# A nanobody against a Rieske domain, mutation by mutation

The nanobody covered a surface made of several β-strands, their neighboring loops and a short stretch of helix on a Rieske domain-containing protein from Gammaproteobacteria. This patch offered both hydrophobic side chains and exposed backbone.

Target sequence: MFYPLERLMNLYDGYQRGFTVNGHSLLLVQDNGRCYLLRNTCPHQQAPLTHATMNNGYLRCPAHGMEFNLMTGKSQGGCSQELQFIAIAYEGNQLGVEI

Starting nanobody: EVQLLESGGGEVQPGGSLRLSCAASGFLLSSNNMHWYRQAPGKQREWVSTIYRSGATKYASSVKGRFTISRDNAKNTLYLQMSSLRAEDTAVYYCAKIGVSYKWKVATFYWGQGTLVTVKP

In silico complex, binder last:
């Protein structure tokens, strides 16, 4: 079942917004023309990523400053756990999720 | 390789008309929803129009009735016919598509270089 999150017209590089879908806390981000959907939880200590800093392909957790590569999900160091990506669905003029 | 190449921009008087083209390669237009966006100097890029795979069309309220999106699937080319142009239509116009990768779990915007439309006072 498709659950819409955001219309294409509202997306831009630097976009960052949290969503709750069927009890899942998700984060939609856009960097360099690419949109990613993540669990809204830092892999390090499960802090929310809602206010993470996004810079040049990395997402920096606000709690401890750990940075994760948006393309791979991997930290720059110190954490073996990775960002948890969710597959993005695209229907009409909207990005969403099928959960 | 996905490539989009906009053309047809230029200077026009208020009330005038222009037809923009977007030549696509590396994918079939008929298999994709296709979009026009525009960006005025100092402003965020804004959506203008969409043509769906089905051929259905949709327009931003600011251009509805004045702009027509269309495509020629045999030429793999997207068009935007603009009429009754106004000063606020001055912008760089982009055609766009979205590609989704299940492998990389990413949705990617593909844009052309844009074509400038200037509506003179």
């Amino acid at each position: 079942m498709f659950y819409p999150l955001e219309r294409l017209m509202n997306l831009y590089d630097g976009y960052q917004r949290g969503f709750t879908v069927n009890g899942h806390s998700l984060l939609l981000v856009q960097d360099n023309g690419r949109c990613y959907l993540l669990r809204n939880t830092c892999p390090h200590q499960q802090a929310p990523l809602t206010h993470a800093t996004m810079n040049n392909g990395y997402l920096r957790c606000p709690a401890h400053g750990m940075e994760f590569n948006l393309m791979t999900g991997k930290s720059q160091g110190g954490c073996s756990q990775e960002l948890q990506f969710i597959a993005i669905a695209y229907e009409g003029n909207q990005l969403g999720v099928e959960i | 390789e996905v490539q989009l190449l906009e053309s047809g921009g230029g200077e026009v008087q208020p009330g005038g008309s222009l037809r923009l083209s977007c030549a696509a390669s590396g994918f079939l237009l008929s298999s994709n929803n296709m979009h026009w966006y525009r960006q005025a100097p100092g402003k965020q890029r804004e959506w203008v129009s969409t043509i769906y795979r089905s051929g259905a069309t949709k327009y931003a309220s600011s251009v509805k009735g004045r702009f027509t999106i269309s495509r020629d699937n045999a030429k793999n080319t997207l068009y935007l016919q603009m009429s009754s142009l106004r000063a606020e239509d001055t912008a760089v116009y982009y055609c766009a598509k979205i590609g989704v990768s299940y492998k990389w779990k990413v949705a990617t915007f593909y844009w052309g270089q844009g074509t400038l439309v200037t509506v003179k006072p």

Every structure and binding outcome here was computed, and none was measured. Residues are numbered sequentially along each chain, without an antibody numbering scheme.

At the start, CDR3 supplied most of the contacts, lying along target residues Gly33 to Tyr36 and Phe85 to Tyr90. Each design was made from the incumbent, meaning the best design so far, and its mutations were kept only if it took the incumbent's place. All mutations were in the binder.

## CDR3 and the target's strands

Given Ala107→Arg, the binder was predicted to bind far worse. Ala107 had formed a backbone hydrogen bond with target Cys35 while its methyl group rested against Ile88 and Leu95. The variant could not be placed confidently, probably because a long, charged side chain did not fit that hydrophobic space.

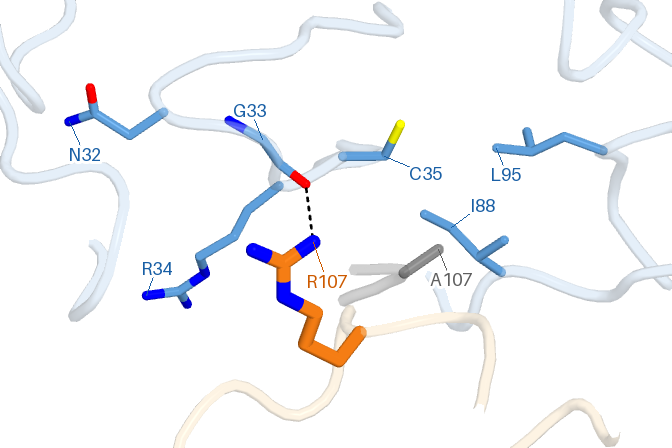
Ala107→Arg is shown with the old side chain in gray, the new one in orange, and target residues including Cys35, Ile88 and Leu95 in blue. The close-ups each come from a single predicted structure, whose polar contacts are dashed; only those that persist from model to model count as bonds in the text.

Ile98→Tyr + Val100→Trp + Val106→Ala sharply weakened predicted affinity. Ile98 had touched target Leu8 and Tyr90, Val100 had touched Tyr90, and Val106 had lain against Arg34 and Tyr36. No reliable complex emerged. Crowding around Tyr90 or lost packing at position 106 could each have been responsible.

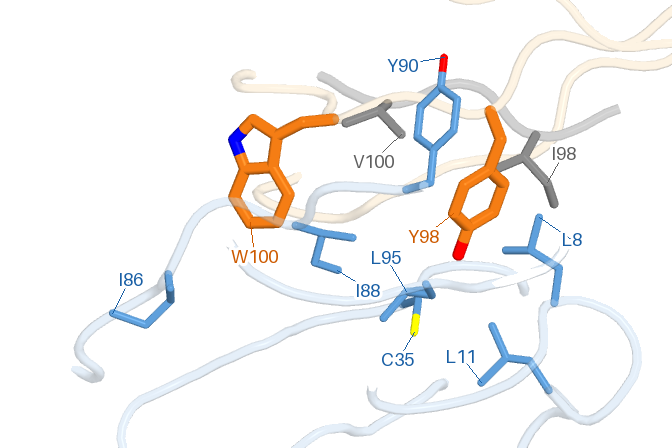
Ile98→Tyr and Val100→Trp are shown near target Leu8, Ile88 and Tyr90.

With Leu28→Thr + Tyr102→Lys + Trp104→Arg, modelled binding improved, and this design became the incumbent. Tyr102 had rested on target Ala87, which Lys102 only grazed, and positions 28 and 104 had no consistent contact before or after. These contacts did not explain the gain.

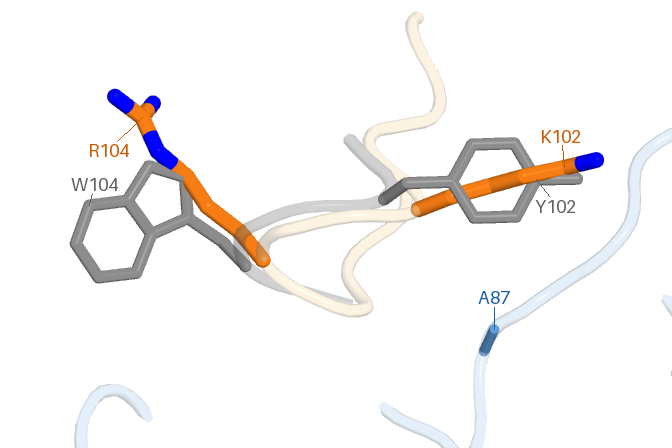
Tyr102→Lys and Trp104→Arg are shown with target Ala87.

Versus the incumbent, the Val100→Lys + Thr108→Glu variant was predicted to be much the weaker binder. Val100 had leaned on target Tyr90 and Thr108 on Arg34. Although glutamate can pair with arginine, the design had no dependable pose. The cost of stripping water from either new charge may have outweighed any such attraction.

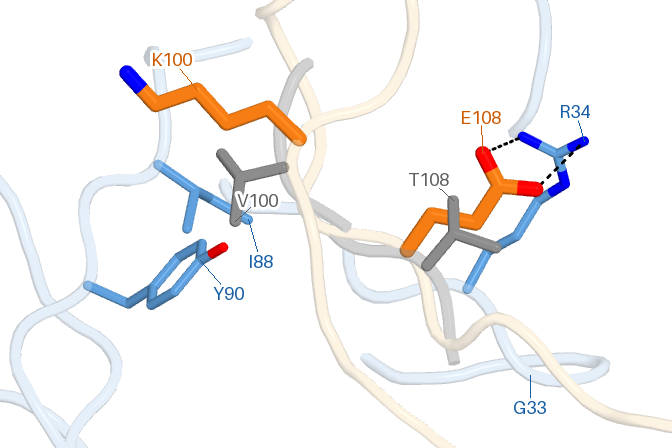
Val100→Lys and Thr108→Glu are shown near target Arg34 and Tyr90.

Relative to the incumbent, Phe109→Tyr was expected to bind far worse. Phe109 had sat against target Gln30 and Gly33, sharing a backbone hydrogen bond with the latter. Adding just a hydroxyl left the binder's placement uncertain, suggesting that the ring's tip lacked room or a partner for that group.

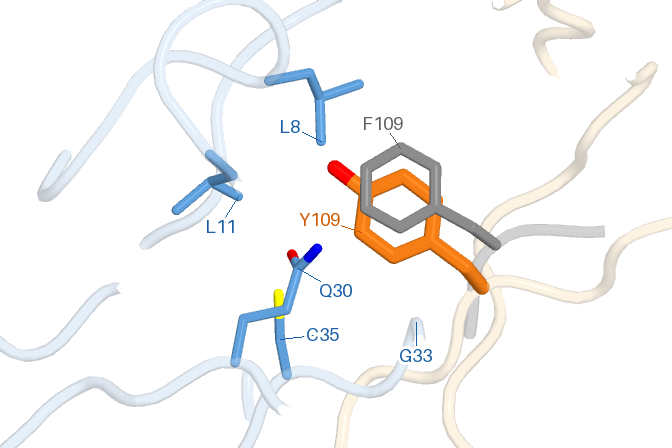
Phe109→Tyr is shown among target Leu8, Leu11, Gln30 and Gly33.

Once Ile98→Val + Ala107→Gly was introduced, the computed interaction weakened greatly. Each mutation removed a single carbon, one from a contact with target Leu8 and Tyr90, the other from a contact with Ile88 and Leu95. No convincing pose remained. Besides leaving a gap, glycine may have loosened the backbone that paired with target Cys35.

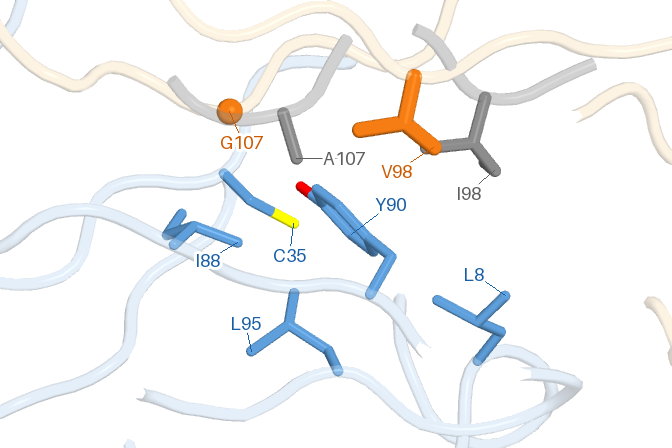
Ile98→Val and Ala107→Gly are shown with target Leu8, Ile88, Tyr90 and Leu95.

## The target loops at Gly92 and Gly33

Given Tyr52→Thr, the binder was predicted to bind better, and the mutation was carried forward. In CDR2, Tyr52 had covered target Gly92 and Asn93, whereas Thr52 only brushed Gly92. Elsewhere, binder Asn33 gained packing against target Tyr90 and Gly92, and binder His35 against target Leu8, although Ala107 lost touch with target Leu95. Removing the bulky ring plausibly let neighboring residues settle closer.

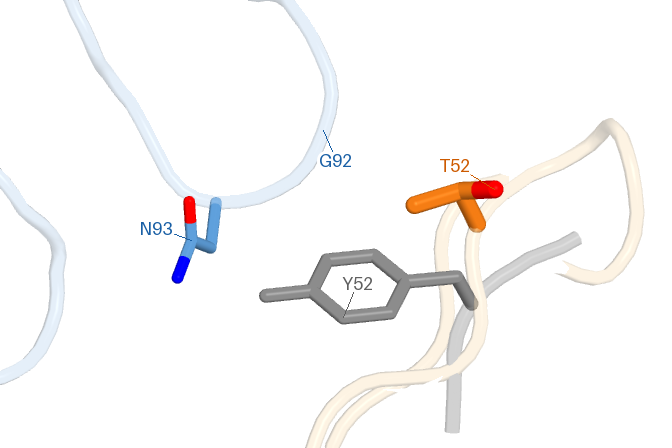
Tyr52→Thr is shown beside target Gly92 and Asn93.

Thr52→Ala + Thr108→Ile + Phe109→His cut predicted affinity steeply. The threonines had made only glancing contacts, while Phe109 had packed against target Gly33 and bonded to its backbone. The new complex was too uncertain to interpret. The smaller, more polar histidine was a reasonable suspect, but it was not tested alone.

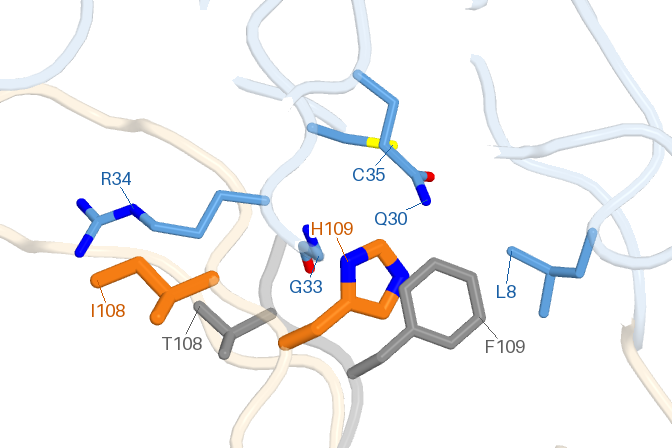
Thr108→Ile and Phe109→His are shown near target Gln30, Gly33 and Arg34.

With Thr52→Gln + Lys58→Tyr + Ser101→Asn, modelled binding weakened. Lys58 had hydrogen-bonded to target Asn93, but Tyr58 found no steady partner. Gln52 merely skimmed that loop, and position 101 still had no lasting contact. Binder Asn33 and Thr50 also lost packing on the loop, and this looser hold apparently outweighed new contacts from Gln44 to target Tyr12 and from Ala107 to target Leu95.

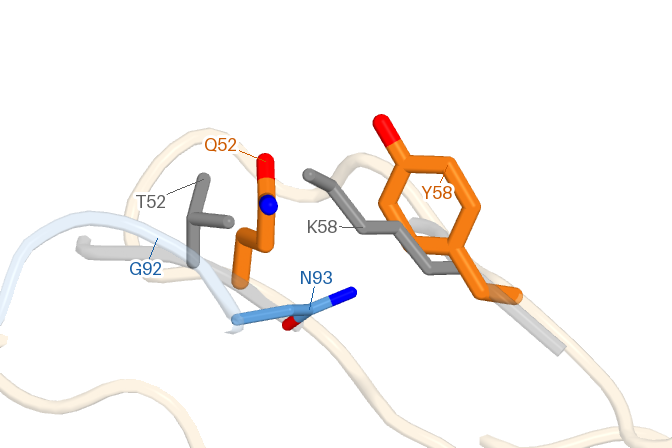
Thr52→Gln and Lys58→Tyr are shown beside target Gly92 and Asn93.

Against the incumbent, Asn33→Ser + His35→Trp + Phe109→Asn was computed to be a far weaker binder. The original residues had hydrogen-bonded to target Gly92, Tyr90 and Gly33, respectively, and each had contributed packing. With all three disturbed and no trustworthy pose, the loss could not be assigned to one mutation.

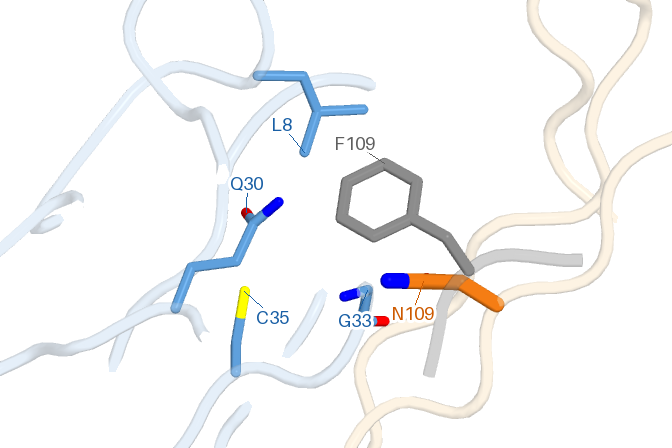
Phe109→Asn, with the variant laid onto the incumbent's pose, is shown near target Leu8, Gln30 and Gly33.

## The surface around target Ile88

Relative to the incumbent, Val106→Met + Ala107→Phe was predicted to bind much worse. Val106 had lain across target Arg34 and Tyr36, and Ala107 against Ile88. The variant found no clear seat. Backbone pairing held position 107 close to the target, so a phenyl ring there probably had nowhere to go.

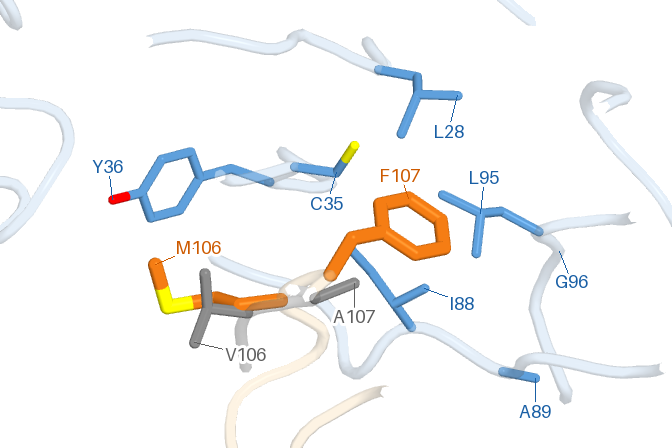
Val106→Met and Ala107→Phe, overlaid on the incumbent's pose, are shown with target Cys35, Tyr36, Ile88 and Leu95.

Once Ile98→Ala + Val100→Thr + Ala107→Asp was introduced, the modelled interaction became far weaker. These positions had supplied nonpolar contacts to target Leu8, Tyr90 and Ile88, and the variant gave no credible arrangement. Shrinking one side chain and making the others polar or charged likely spoiled the hydrophobic match.

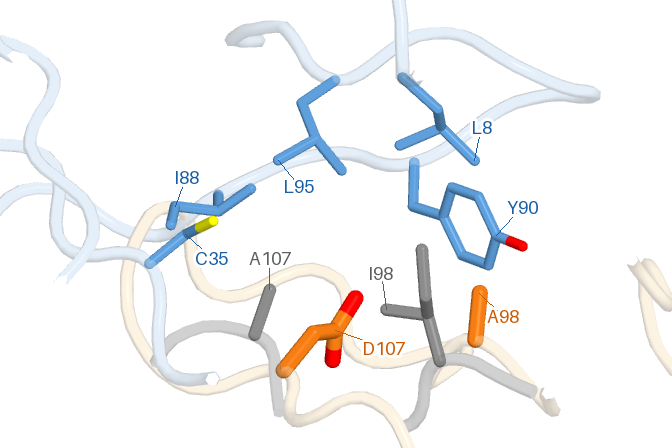
Ile98→Ala and Ala107→Asp, overlaid on the incumbent's pose, are shown with target Leu8, Ile88 and Tyr90.

Given Ile98→Phe + Lys105→Phe + Ala107→His, the binder was expected to bind far worse. Lys105 had stretched along target Phe85, Ile86 and Ala87, while Ile98 had met Leu8 and Tyr90, and Ala107 had met Ile88. The binding mode was left unresolved, perhaps because rigid rings overfilled an already close fit.

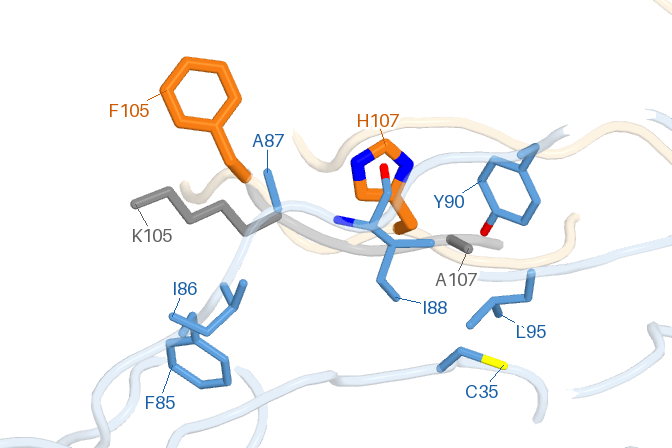
Lys105→Phe and Ala107→His are shown near target Cys35, Phe85, Ala87 and Ile88.

## The surface around target Leu8

Leu29→Phe + Phe109→Trp improved predicted affinity, and both mutations entered the incumbent. Trp109 kept phenylalanine's contacts with target Gly33, reached Leu8 and hydrogen-bonded to Gln30. Binder Tyr37 also gained a hydrogen bond to the backbone of target Leu8. Tryptophan offers a broad nonpolar face and an NH donor placed differently from tyrosine's hydroxyl, which may explain their different fates. Position 29 had no steady contact either way, so Trp109 was the likelier contributor, though it was not isolated.

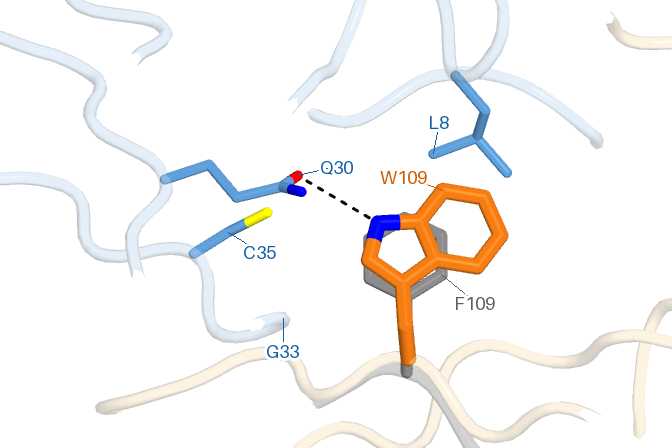
Phe109→Trp is shown with target Leu8, Gln30, Gly33 and Cys35.

With His35→Tyr, computed binding weakened severely. His35 had both touched target Leu8 and hydrogen-bonded to Tyr90. The variant could not be positioned with confidence, suggesting that the longer phenol could not reproduce histidine's geometry.

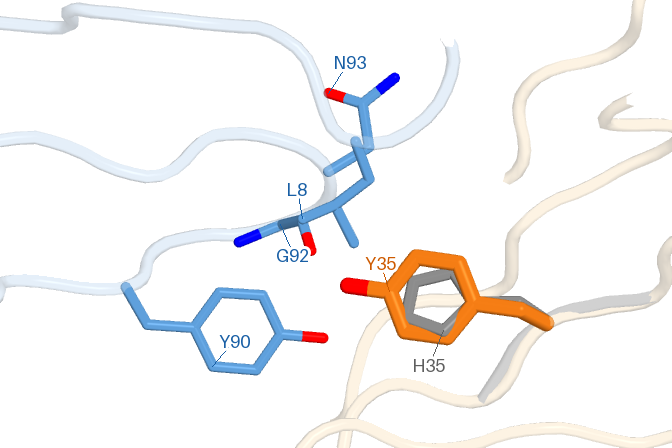
His35→Tyr, overlaid on the incumbent's pose, is shown near target Leu8 and Tyr90.

Versus the incumbent, His35→Leu + Thr50→Val + Arg104→Asp was predicted to be far weaker. Leu35 still touched target Leu8 but could not hydrogen-bond to Tyr90, and Val50 scarcely reached target Asn93, where Thr50 had packed. In the incumbent, Arg104 had come to lie on target Ala87 and Ile88, with a backbone hydrogen bond to Ile88 and a salt bridge to Glu98. Asp104 kept none of this, possibly because that glutamate repelled it. The pose shifted, and binder Asn33, Tyr37 and Lys58 lost contacts too.

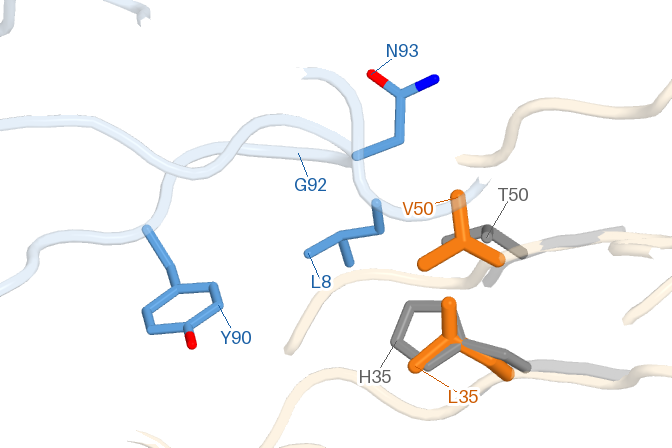
His35→Leu and Thr50→Val are shown with target Leu8, Tyr90, Gly92 and Asn93.

## The whole interface

The best design carried Leu28→Thr + Leu29→Phe + Tyr52→Thr + Tyr102→Lys + Trp104→Arg + Phe109→Trp. It had a confidently modelled interface and was predicted to bind far better than the start.

Final nanobody: EVQLLESGGGEVQPGGSLRLSCAASGFTFSSNNMHWYRQAPGKQREWVSTITRSGATKYASSVKGRFTISRDNAKNTLYLQMSSLRAEDTAVYYCAKIGVSKKRKVATWYWGQGTLVTVKP

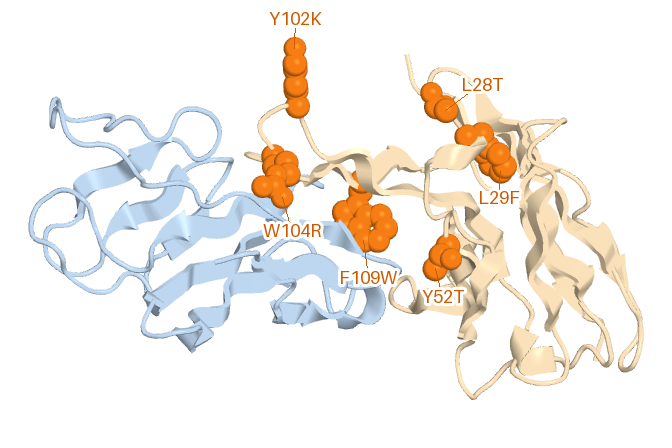
The final complex is shown with the target in pale blue, the binder in pale orange, and side chains that differ from the start as orange spheres.

The predictions favored a CDR3 that paired its backbone with target Gly33, Cys35 and Ile88 and carried closely fitted side chains: alanine at 107, medium aliphatic residues at 98, 100 and 106, and tryptophan at 109. Around this core, they favored histidine at binder position 35 to bond with target Tyr90, and a compact threonine at 52. The best design also used Asn33, Thr50 and Lys58 to hold the target's Gly92–Asn93 loop, Arg104 to meet target Glu98, and Lys105 to reach target Phe85 and the backbone of Met71, though none of these was varied alone.

The clearest things to avoid were arginine at 107 and tyrosine at 35 or 109. Combined mutations also argued, less directly, against other replacements for Ala107, resizing Ile98, and adding bulk or polarity at Val100.